The target is a SAM domain-containing protein from Metastrongylidae, and the sequence used may be just one domain of it: MKVCENFYSSTSDPCKICVPVNDLSLEQVVVLSQPMKQWTIEKVASELKKILDPVIVTKFVEQQIDGRSLGLLTTDLLMTHMGLALGPALKVVDFVQSMRKLQESQQASVGAGEARVP

The starting design is a helical minibinder of 71 residues: MSRDEFAERFVELLYEFYGEEDEEIRSFAKQFRKEVKEGKLDKDDLKLAARIYADDEELYDRLMKLIDKYS

Here is the predicted structure of the unmutated complex.
Amino acid sequence: MKVCENFYSSTSDPCKICVPVNDLSLEQVVVLSQPMKQWTIEKVASELKKILDPVIVTKFVEQQIDGRSLGLLTTDLLMTHMGLALGPALKVVDFVQSMRKLQESQQASVGAGEARVP
Amino acid sequence: MSRDEFAERFVELLYEFYGEEDEEIRSFAKQFRKEVKEGKLDKDDLKLAARIYADDEELYDRLMKLIDKYS
């Protein structure tokens, strides 16, 4: 209740925030997430550190792989141009495919709700 | 079943659905055979490969059954 002091938006109405950030679900956080194709090199590296050895992640930074480039990488490119073994390459491709499906599914849900205008 | 037999059956299923002329599948097959023979792919890696390369639900099911029989 005592969160009226808490403001973090430069443009938002603060009274609406008094109901709270604390009640935001993980689903709302995911909807607010930046689309993968807009990720910076640093964001890509941050996400890949969750699934890959840091030594491997440095290869992505060295090649300046941003979210757009990440989405274009195939298993073959990962192995031939970045020197990854097949296992790690599979993990990267799977991560990309899973992220696309998650973000497309959430966009489809929102669109379907709006399609019921009449 | 042996590593070599498993690898060949896995690749044969991919060729059955995509054709042997598909360059992406041929490139994968070369590396997959090598790393299966070397024992470098665990069951989770094999399942990832099936999920990535099987666009068709029947292909996916057959690959998963093959992995289970092998593992």

All structures and effects here are computed, by predicting each complex and comparing the modelled interfaces, and none is measured. Substitutions are always in the binder, and every residue numbered above 71 belongs to the target.

The binder lays two helices against the target. From helix 2, Ser27 hydrogen-bonds to Asp76, Gln31 rests on Met79, and Phe28, Phe32 and Glu35 gather around Leu86, joined by loop residue Leu41. Glu35 also hydrogen-bonds to the Leu86 backbone. From helix 3, Leu48, Ala49 and Ile52 cover Leu90, Arg51 forms a salt bridge with Asp94, and Tyr53 hydrogen-bonds to Thr75. Each mutant is compared with its parent, the best design up to that point.

What does Glu35→Leu + Arg51→Lys do? Glu35 holds the Leu86 backbone, and Arg51 pairs with Asp94. The result is a large predicted loss, with no reliable placement of the binder. Leucine cannot make the glutamate's hydrogen bond, which may matter more than swapping one positive residue for another.

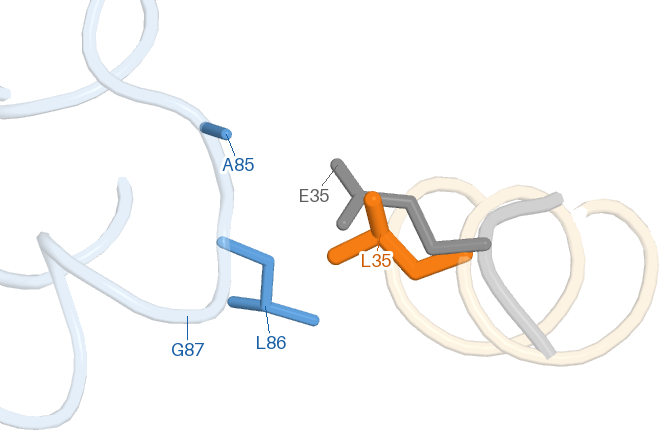
Glu35→Leu overlaid on the parent's pose near Ala85, Leu86 and Gly87, with the old side chain gray, the new one orange and target residues blue. In every panel, a dashed line is a polar contact in that particular model; only those that persist from model to model count as bonds in the text.

How does Asp45→Ser + Arg51→Glu fare? Asp45, in helix 3, only grazes Gly87, Leu90 and Lys91, while Arg51 bridges to Asp94. This mutant is a poorer predicted binder. Ser45 remains marginal, but Glu51 puts a negative charge beside Asp94, probably turning attraction into repulsion.

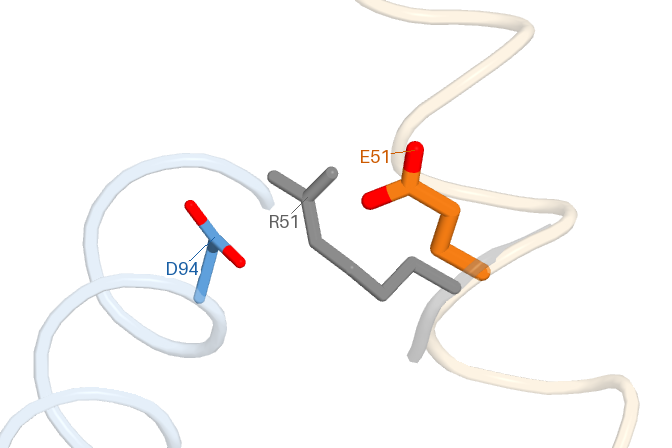
Arg51→Glu beside the target's Asp94.

What about Leu41→Ile + Leu48→Phe? Leu41 touches Leu86, and Leu48 lies across Leu90, Lys91 and Asp94. Predicted affinity falls sharply. Ile41 keeps its contact, but Phe48 no longer reaches Leu90. Although Asp45 now meets Gly87 and Ile52 meets Gln97, the flat ring may fit less well than leucine's branched tip.

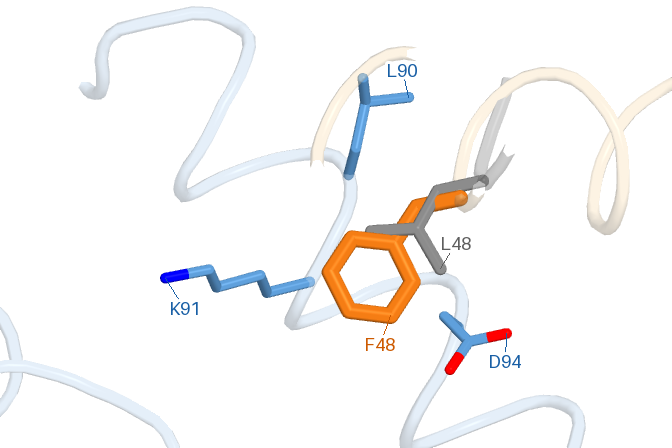
Leu48→Phe with the target's Leu90, Lys91 and Asp94.

What comes of Ser27→Arg + Asp56→Ser? Ser27 hydrogen-bonds to Asp76, and loop residue Asp56 has no lasting contact with the target. Predicted binding is improved, and this mutant becomes the parent. Arg27 lies against Asp76 and forms a salt bridge with it. That charge pairing is the likely source of the gain, though Ser56, still out of contact, could contribute indirectly.

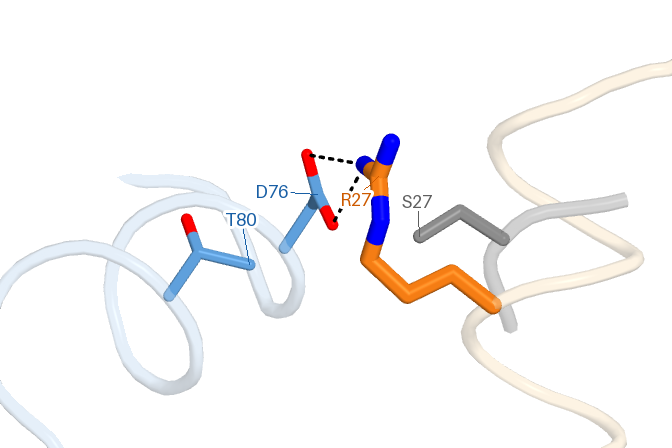
Ser27→Arg near the target's Asp76 and Thr80.

How does the new parent respond to Arg27→Ser + Gln31→Trp? Arg27 pairs with Asp76, and Gln31 rests on Met79. The change is computed to be strongly unfavorable, and no dependable complex emerges. Serine gives up the salt bridge, but the starting design docked with serine here, so the bulk of tryptophan is a plausible further cause.

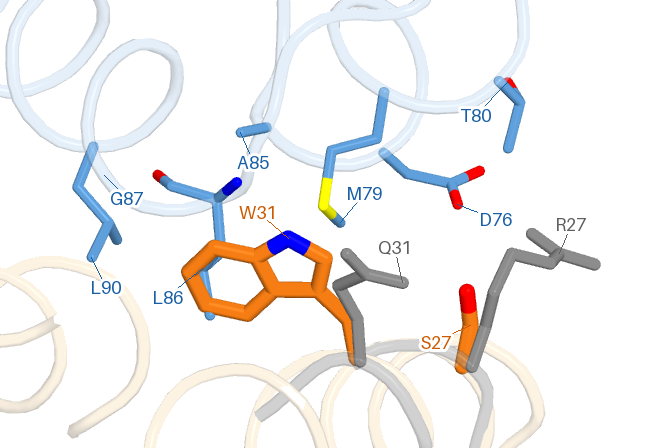
Gln31→Trp + Arg27→Ser overlaid on the parent's pose, near target residues including Asp76, Met79 and Leu86.

What happens with Leu48→Tyr + Ile52→Phe? Both original residues touch Leu90 and Asp94, with Leu48 also on Lys91 and Ile52 on Val93. The mutant is a far poorer predicted binder, and its position is uncertain. Two aromatic rings a turn apart may be too much for this closely fitted patch.

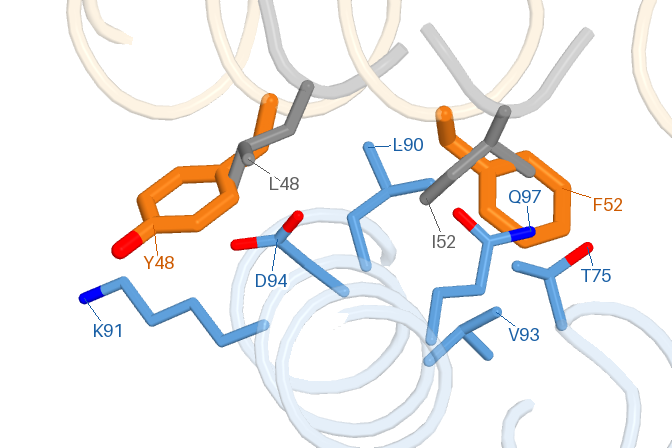
Ile52→Phe + Leu48→Tyr facing target residues including Leu90, Lys91, Val93 and Asp94.

And Leu48→Glu + Ala49→Gly? These neighbors both sit on Leu90. Predicted binding is reduced. Glu48 leaves Leu90 and brings its charge close to Asp94, while Gly49 hardly reaches Leu90. A new salt bridge from Asp45 to Lys91 apparently cannot repay the lost hydrophobic cover, and glycine may also loosen the helix.

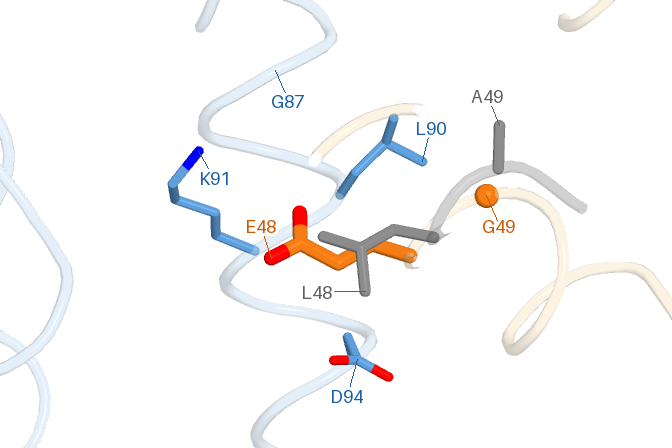
Leu48→Glu + Ala49→Gly with the target's Gly87, Leu90, Lys91 and Asp94.

Where does Leu41→Pro + Arg51→Tyr lead? Leu41 helps surround Leu86, and Arg51 supplies the bridge to Asp94. It leads to a large predicted loss. Pro41 only brushes Leu86, and Tyr51 makes glancing contact with Asp94 and Lys101. Packing and charge pairing weaken together, and either could be responsible.

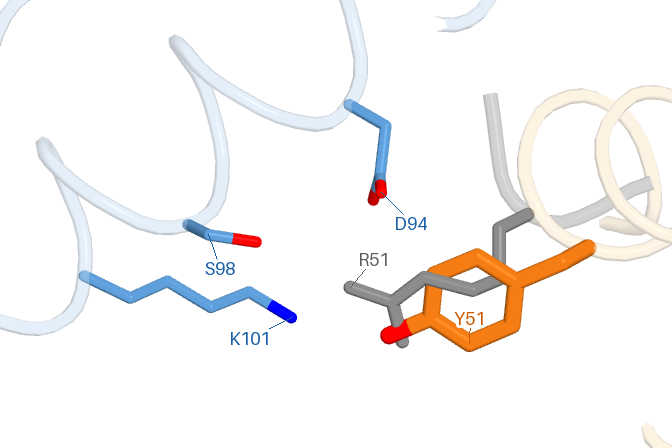
Arg51→Tyr near the target's Asp94, Ser98 and Lys101.

What is the effect of Leu41→Phe + Asp45→Glu? Leu41 lies on Leu86, and Asp45 is at the fringe of the site near Lys91. Predicted affinity falls a long way. Phe41 still touches Leu86 and Glu45 forms a salt bridge with Lys91, so the contacts do not account for the result.

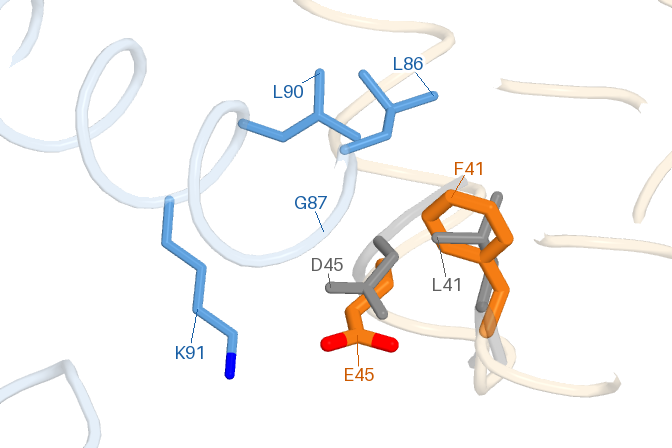
Asp45→Glu + Leu41→Phe with the target's Leu86, Gly87, Leu90 and Lys91.

What does Asp44→Tyr + Leu59→Ala bring? Neither Asp44 in helix 3 nor Leu59 in helix 4 is in steady contact with the target. It brings a predicted gain, and both substitutions are carried forward. Tyr44 settles against Lys91, while Ala59 stays clear of the target. The ring may extend the interface, and removing an acid near Asp94 could also help.

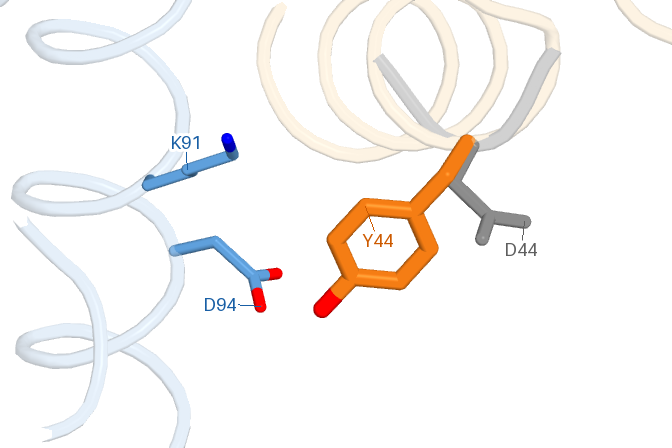
Asp44→Tyr near the target's Lys91 and Asp94, with the old binder overlaid on the new pose.

How does Glu35→Arg + Arg51→Val turn out? Glu35 bonds to the Leu86 backbone, and Arg51 is the partner of Asp94. Predicted binding is greatly reduced, and the binder finds no convincing position. Arginine donates hydrogen bonds where glutamate accepts them, and valine has no charge, so both polar links are probably lost.

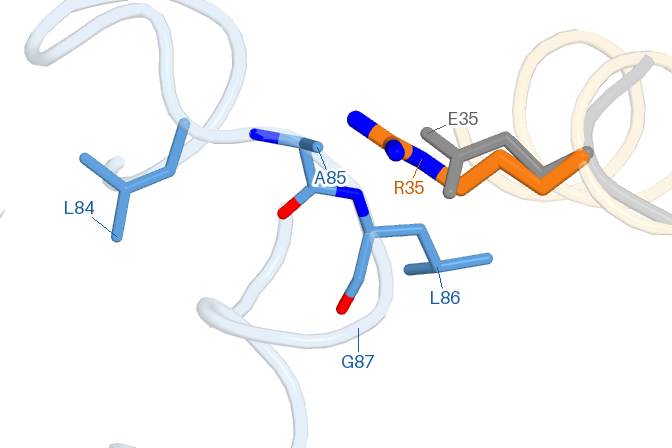
Glu35→Arg overlaid on the parent's pose near the target's Leu84, Ala85, Leu86 and Gly87.

What follows from Arg27→Tyr + Leu48→Asp? Arg27 pairs with Asp76, and Leu48 spans Leu90, Lys91 and Asp94. The pair is computed to be highly unfavorable. Tyr27 touches Asp76, Met79 and Thr80 but cannot form a salt bridge. Asp48 trades leucine's packing for a likely repulsion with Asp94, and Tyr44 comes off Lys91.

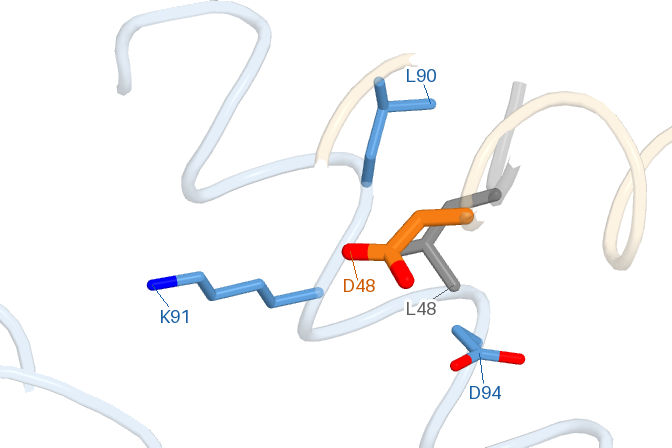
Leu48→Asp with the target's Leu90, Lys91 and Asp94.

What about Val11→Ile + Leu48→Tyr? Val11, in helix 1, makes no regular target contact, whereas Leu48 is central to the Leu90 patch. This is a much poorer predicted binder. Ile11 stays off the interface, Tyr48 touches Lys91 and Asp94 but misses Leu90, and Tyr44 loses Lys91. Phenylalanine missed Leu90 too, suggesting that rings have the wrong shape for position 48.

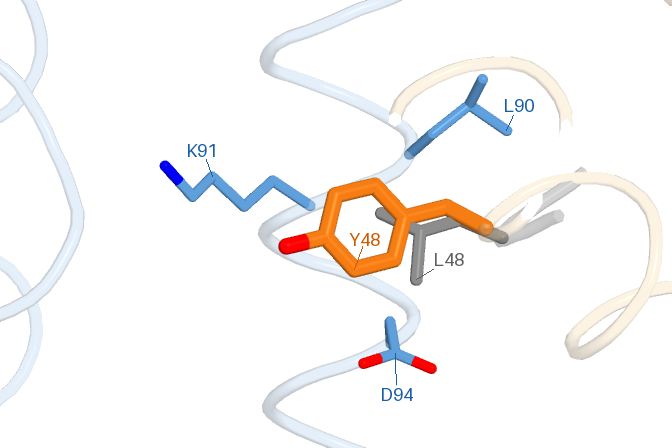
Leu48→Tyr with the target's Leu90, Lys91 and Asp94.

How does Gln31→Arg + Ala59→Leu compare? Gln31 rests on Met79, and Ala59 is away from the target. Predicted binding is essentially unchanged, so the parent stays. Arg31 keeps the Met79 contact and adds a salt bridge to Asp76, perhaps redundant beside Arg27. Restoring Leu59 has no evident cost, hinting that Tyr44 drove the earlier gain.

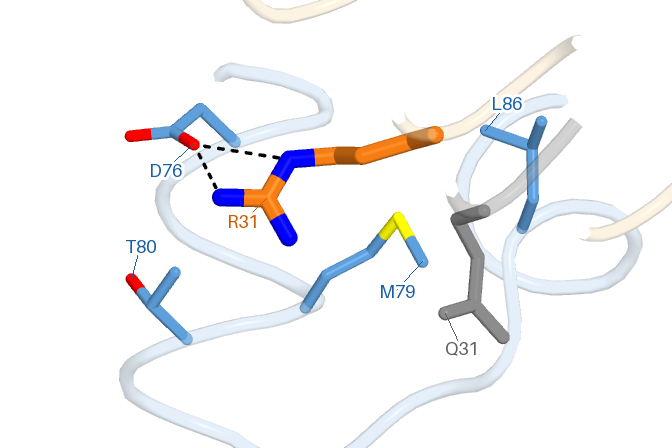
Gln31→Arg near the target's Asp76, Met79, Thr80 and Leu86.

What results from Glu35→Trp + Tyr44→Ser? Glu35 packs and hydrogen-bonds at Leu86, and Tyr44 leans on Lys91. Predicted affinity falls. Ser44 loses touch with the target, while Trp35 spreads over Met79, Ala85 and Leu86 without the backbone bond. Helix 2 seems to be displaced: Phe28 moves to Thr75 and Leu90, both phenylalanines leave Leu86, and Arg27 loses its salt bridge.

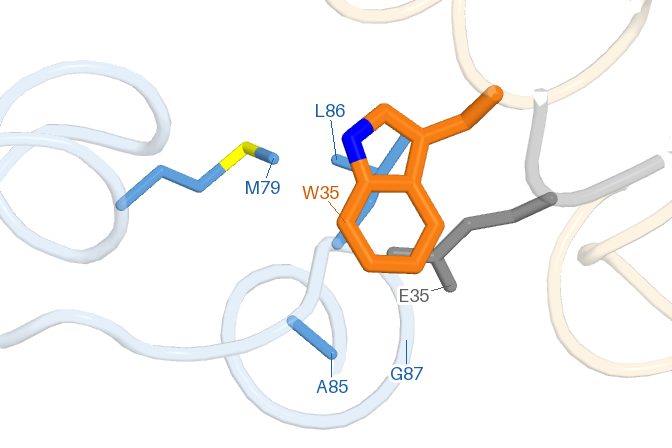
Glu35→Trp with the target's Met79, Ala85, Leu86 and Gly87.

What does Lys47→Glu + Ile52→Gln do? Lys47, in helix 3, has no stable target contact, and Ile52 lies on Leu90, Val93 and Asp94. The mutant is a better predicted binder and takes over as parent. Gln52 still packs against Leu90 and Val93 and adds hydrogen bonds to Thr75 and the Leu90 backbone, while Glu47 stays out of contact. Nearby, Tyr44 trades Lys91 for a hydrogen bond to Asp94, Glu35 gains Ala85, and Tyr53 loses its bond to Thr75. Glutamine probably suits this spot because it serves both nonpolar and polar neighbors.

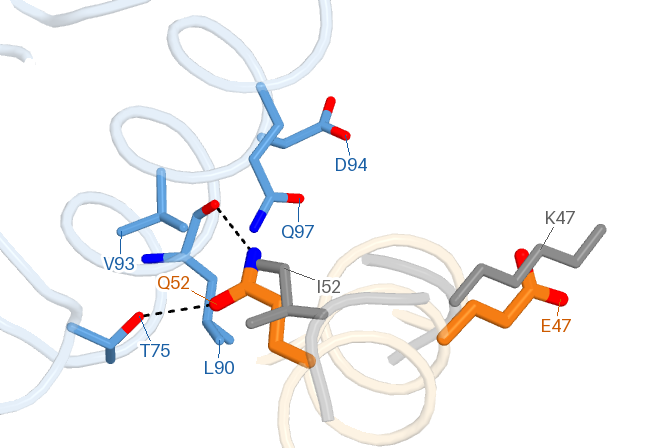
Ile52→Gln + Lys47→Glu with the target's Thr75, Leu90, Val93, Asp94 and Gln97.

How does Tyr44→Arg + Gln52→Leu fare? Tyr44 hydrogen-bonds to Asp94, and Gln52 to Thr75 and the Leu90 backbone. There is a large predicted loss. Arg44 finds no steady partner, and Leu52 keeps the packing on Leu90 and Val93 but cannot make the hydrogen bonds. Leu41 picks up contact with Leu86, apparently too little to replace those polar links.

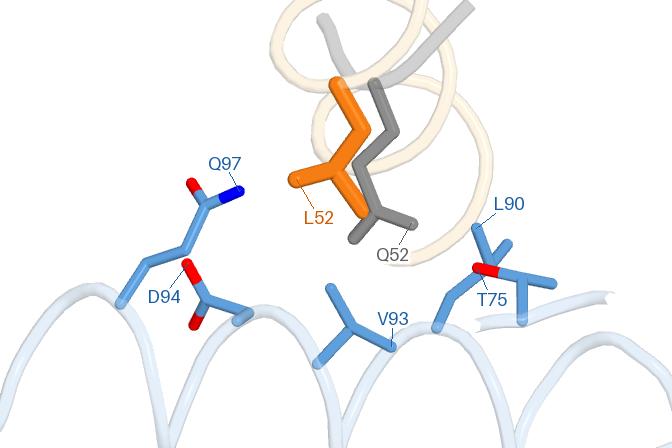
Gln52→Leu with the target's Thr75, Leu90, Val93, Asp94 and Gln97.

And Glu35→Leu + Ala49→Trp? Glu35 touches Ala85 and bonds to the Leu86 backbone, while little Ala49 sits against Leu90. Predicted binding is sharply reduced, with no trustworthy docked structure. The backbone bond is again impossible, and tryptophan probably needs more room than alanine leaves.

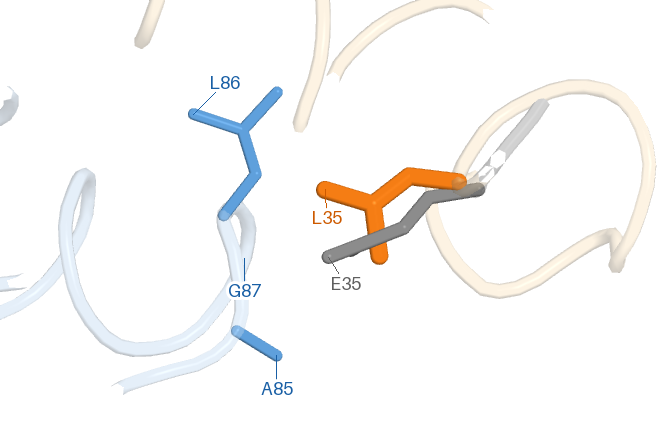
Glu35→Leu overlaid on the parent's pose near the target's Ala85, Leu86 and Gly87.

What happens with Phe28→Val + Tyr44→Met? Phe28 lies on Leu86, and Tyr44 hydrogen-bonds to Asp94. Predicted affinity stays about level, and the parent is kept. Val28 only skims Met79 and Leu86, and Met44 has no steady contact. Neither aromatic seems essential in this parent, which also points to Gln52 as the costlier loss in Tyr44→Arg + Gln52→Leu.

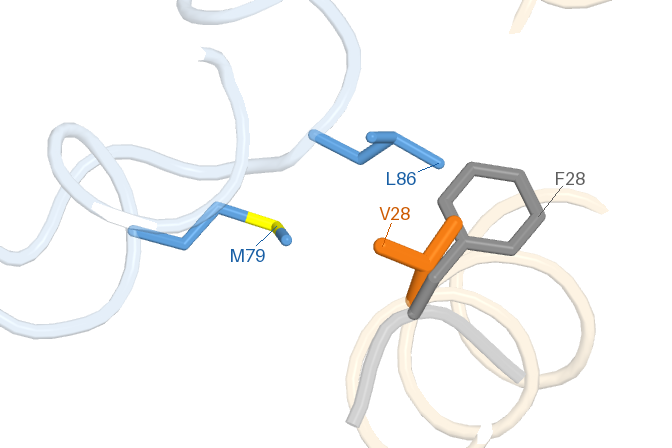
Phe28→Val near the target's Met79 and Leu86.

The best design overall carries Ser27→Arg + Asp44→Tyr + Lys47→Glu + Ile52→Gln + Asp56→Ser + Leu59→Ala. It is a far better predicted binder than the start, with a confidently modelled interface, and its sequence is: MSRDEFAERFVELLYEFYGEEDEEIRRFAKQFRKEVKEGKLDKYDLELAARQYADSEEAYDRLMKLIDKYS

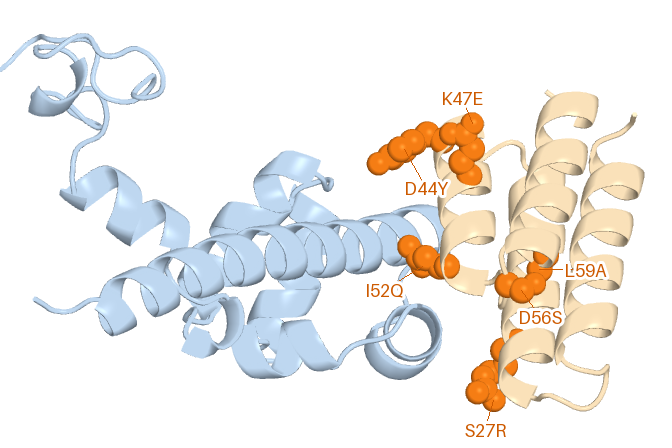
The whole final complex, with the target pale blue, the binder pale orange and the side chains that differ from the start as orange spheres.

What does this target want from a binder? The predictions favor close hydrophobic cover of its Leu86 and Leu90, bordered by well-placed polar groups, although paired substitutions make each individual preference an inference. Around Leu86, they favor Glu35 for its backbone hydrogen bond, with Phe32 and the more replaceable Phe28 alongside. Over Leu90, they favor leucine at 48, a small alanine at 49, and glutamine at 52, which both packs and hydrogen-bonds.

At the edges, arginine at 27 suits Asp76, and either glutamine or arginine at 31 can rest on Met79. In the final model Asp45 pairs with Lys91, Tyr53 lies on Thr75, and Tyr44 bonds to Asp94, though that bond appears dispensable. Leu41 and Arg51 are not among the final contacts, yet every mutant that replaced either was a predicted loss, so they are safer kept.

The predictions argue against rings or acids at 48, an acid at 51 beside Asp94, tryptophan at 31 or 49, and replacing the hydrogen-bonding side chains at 35 and 52. Extra salt bridges alone did not reliably raise predicted affinity, so a new contact is best sought where it leaves the fit around Leu86 and Leu90 intact.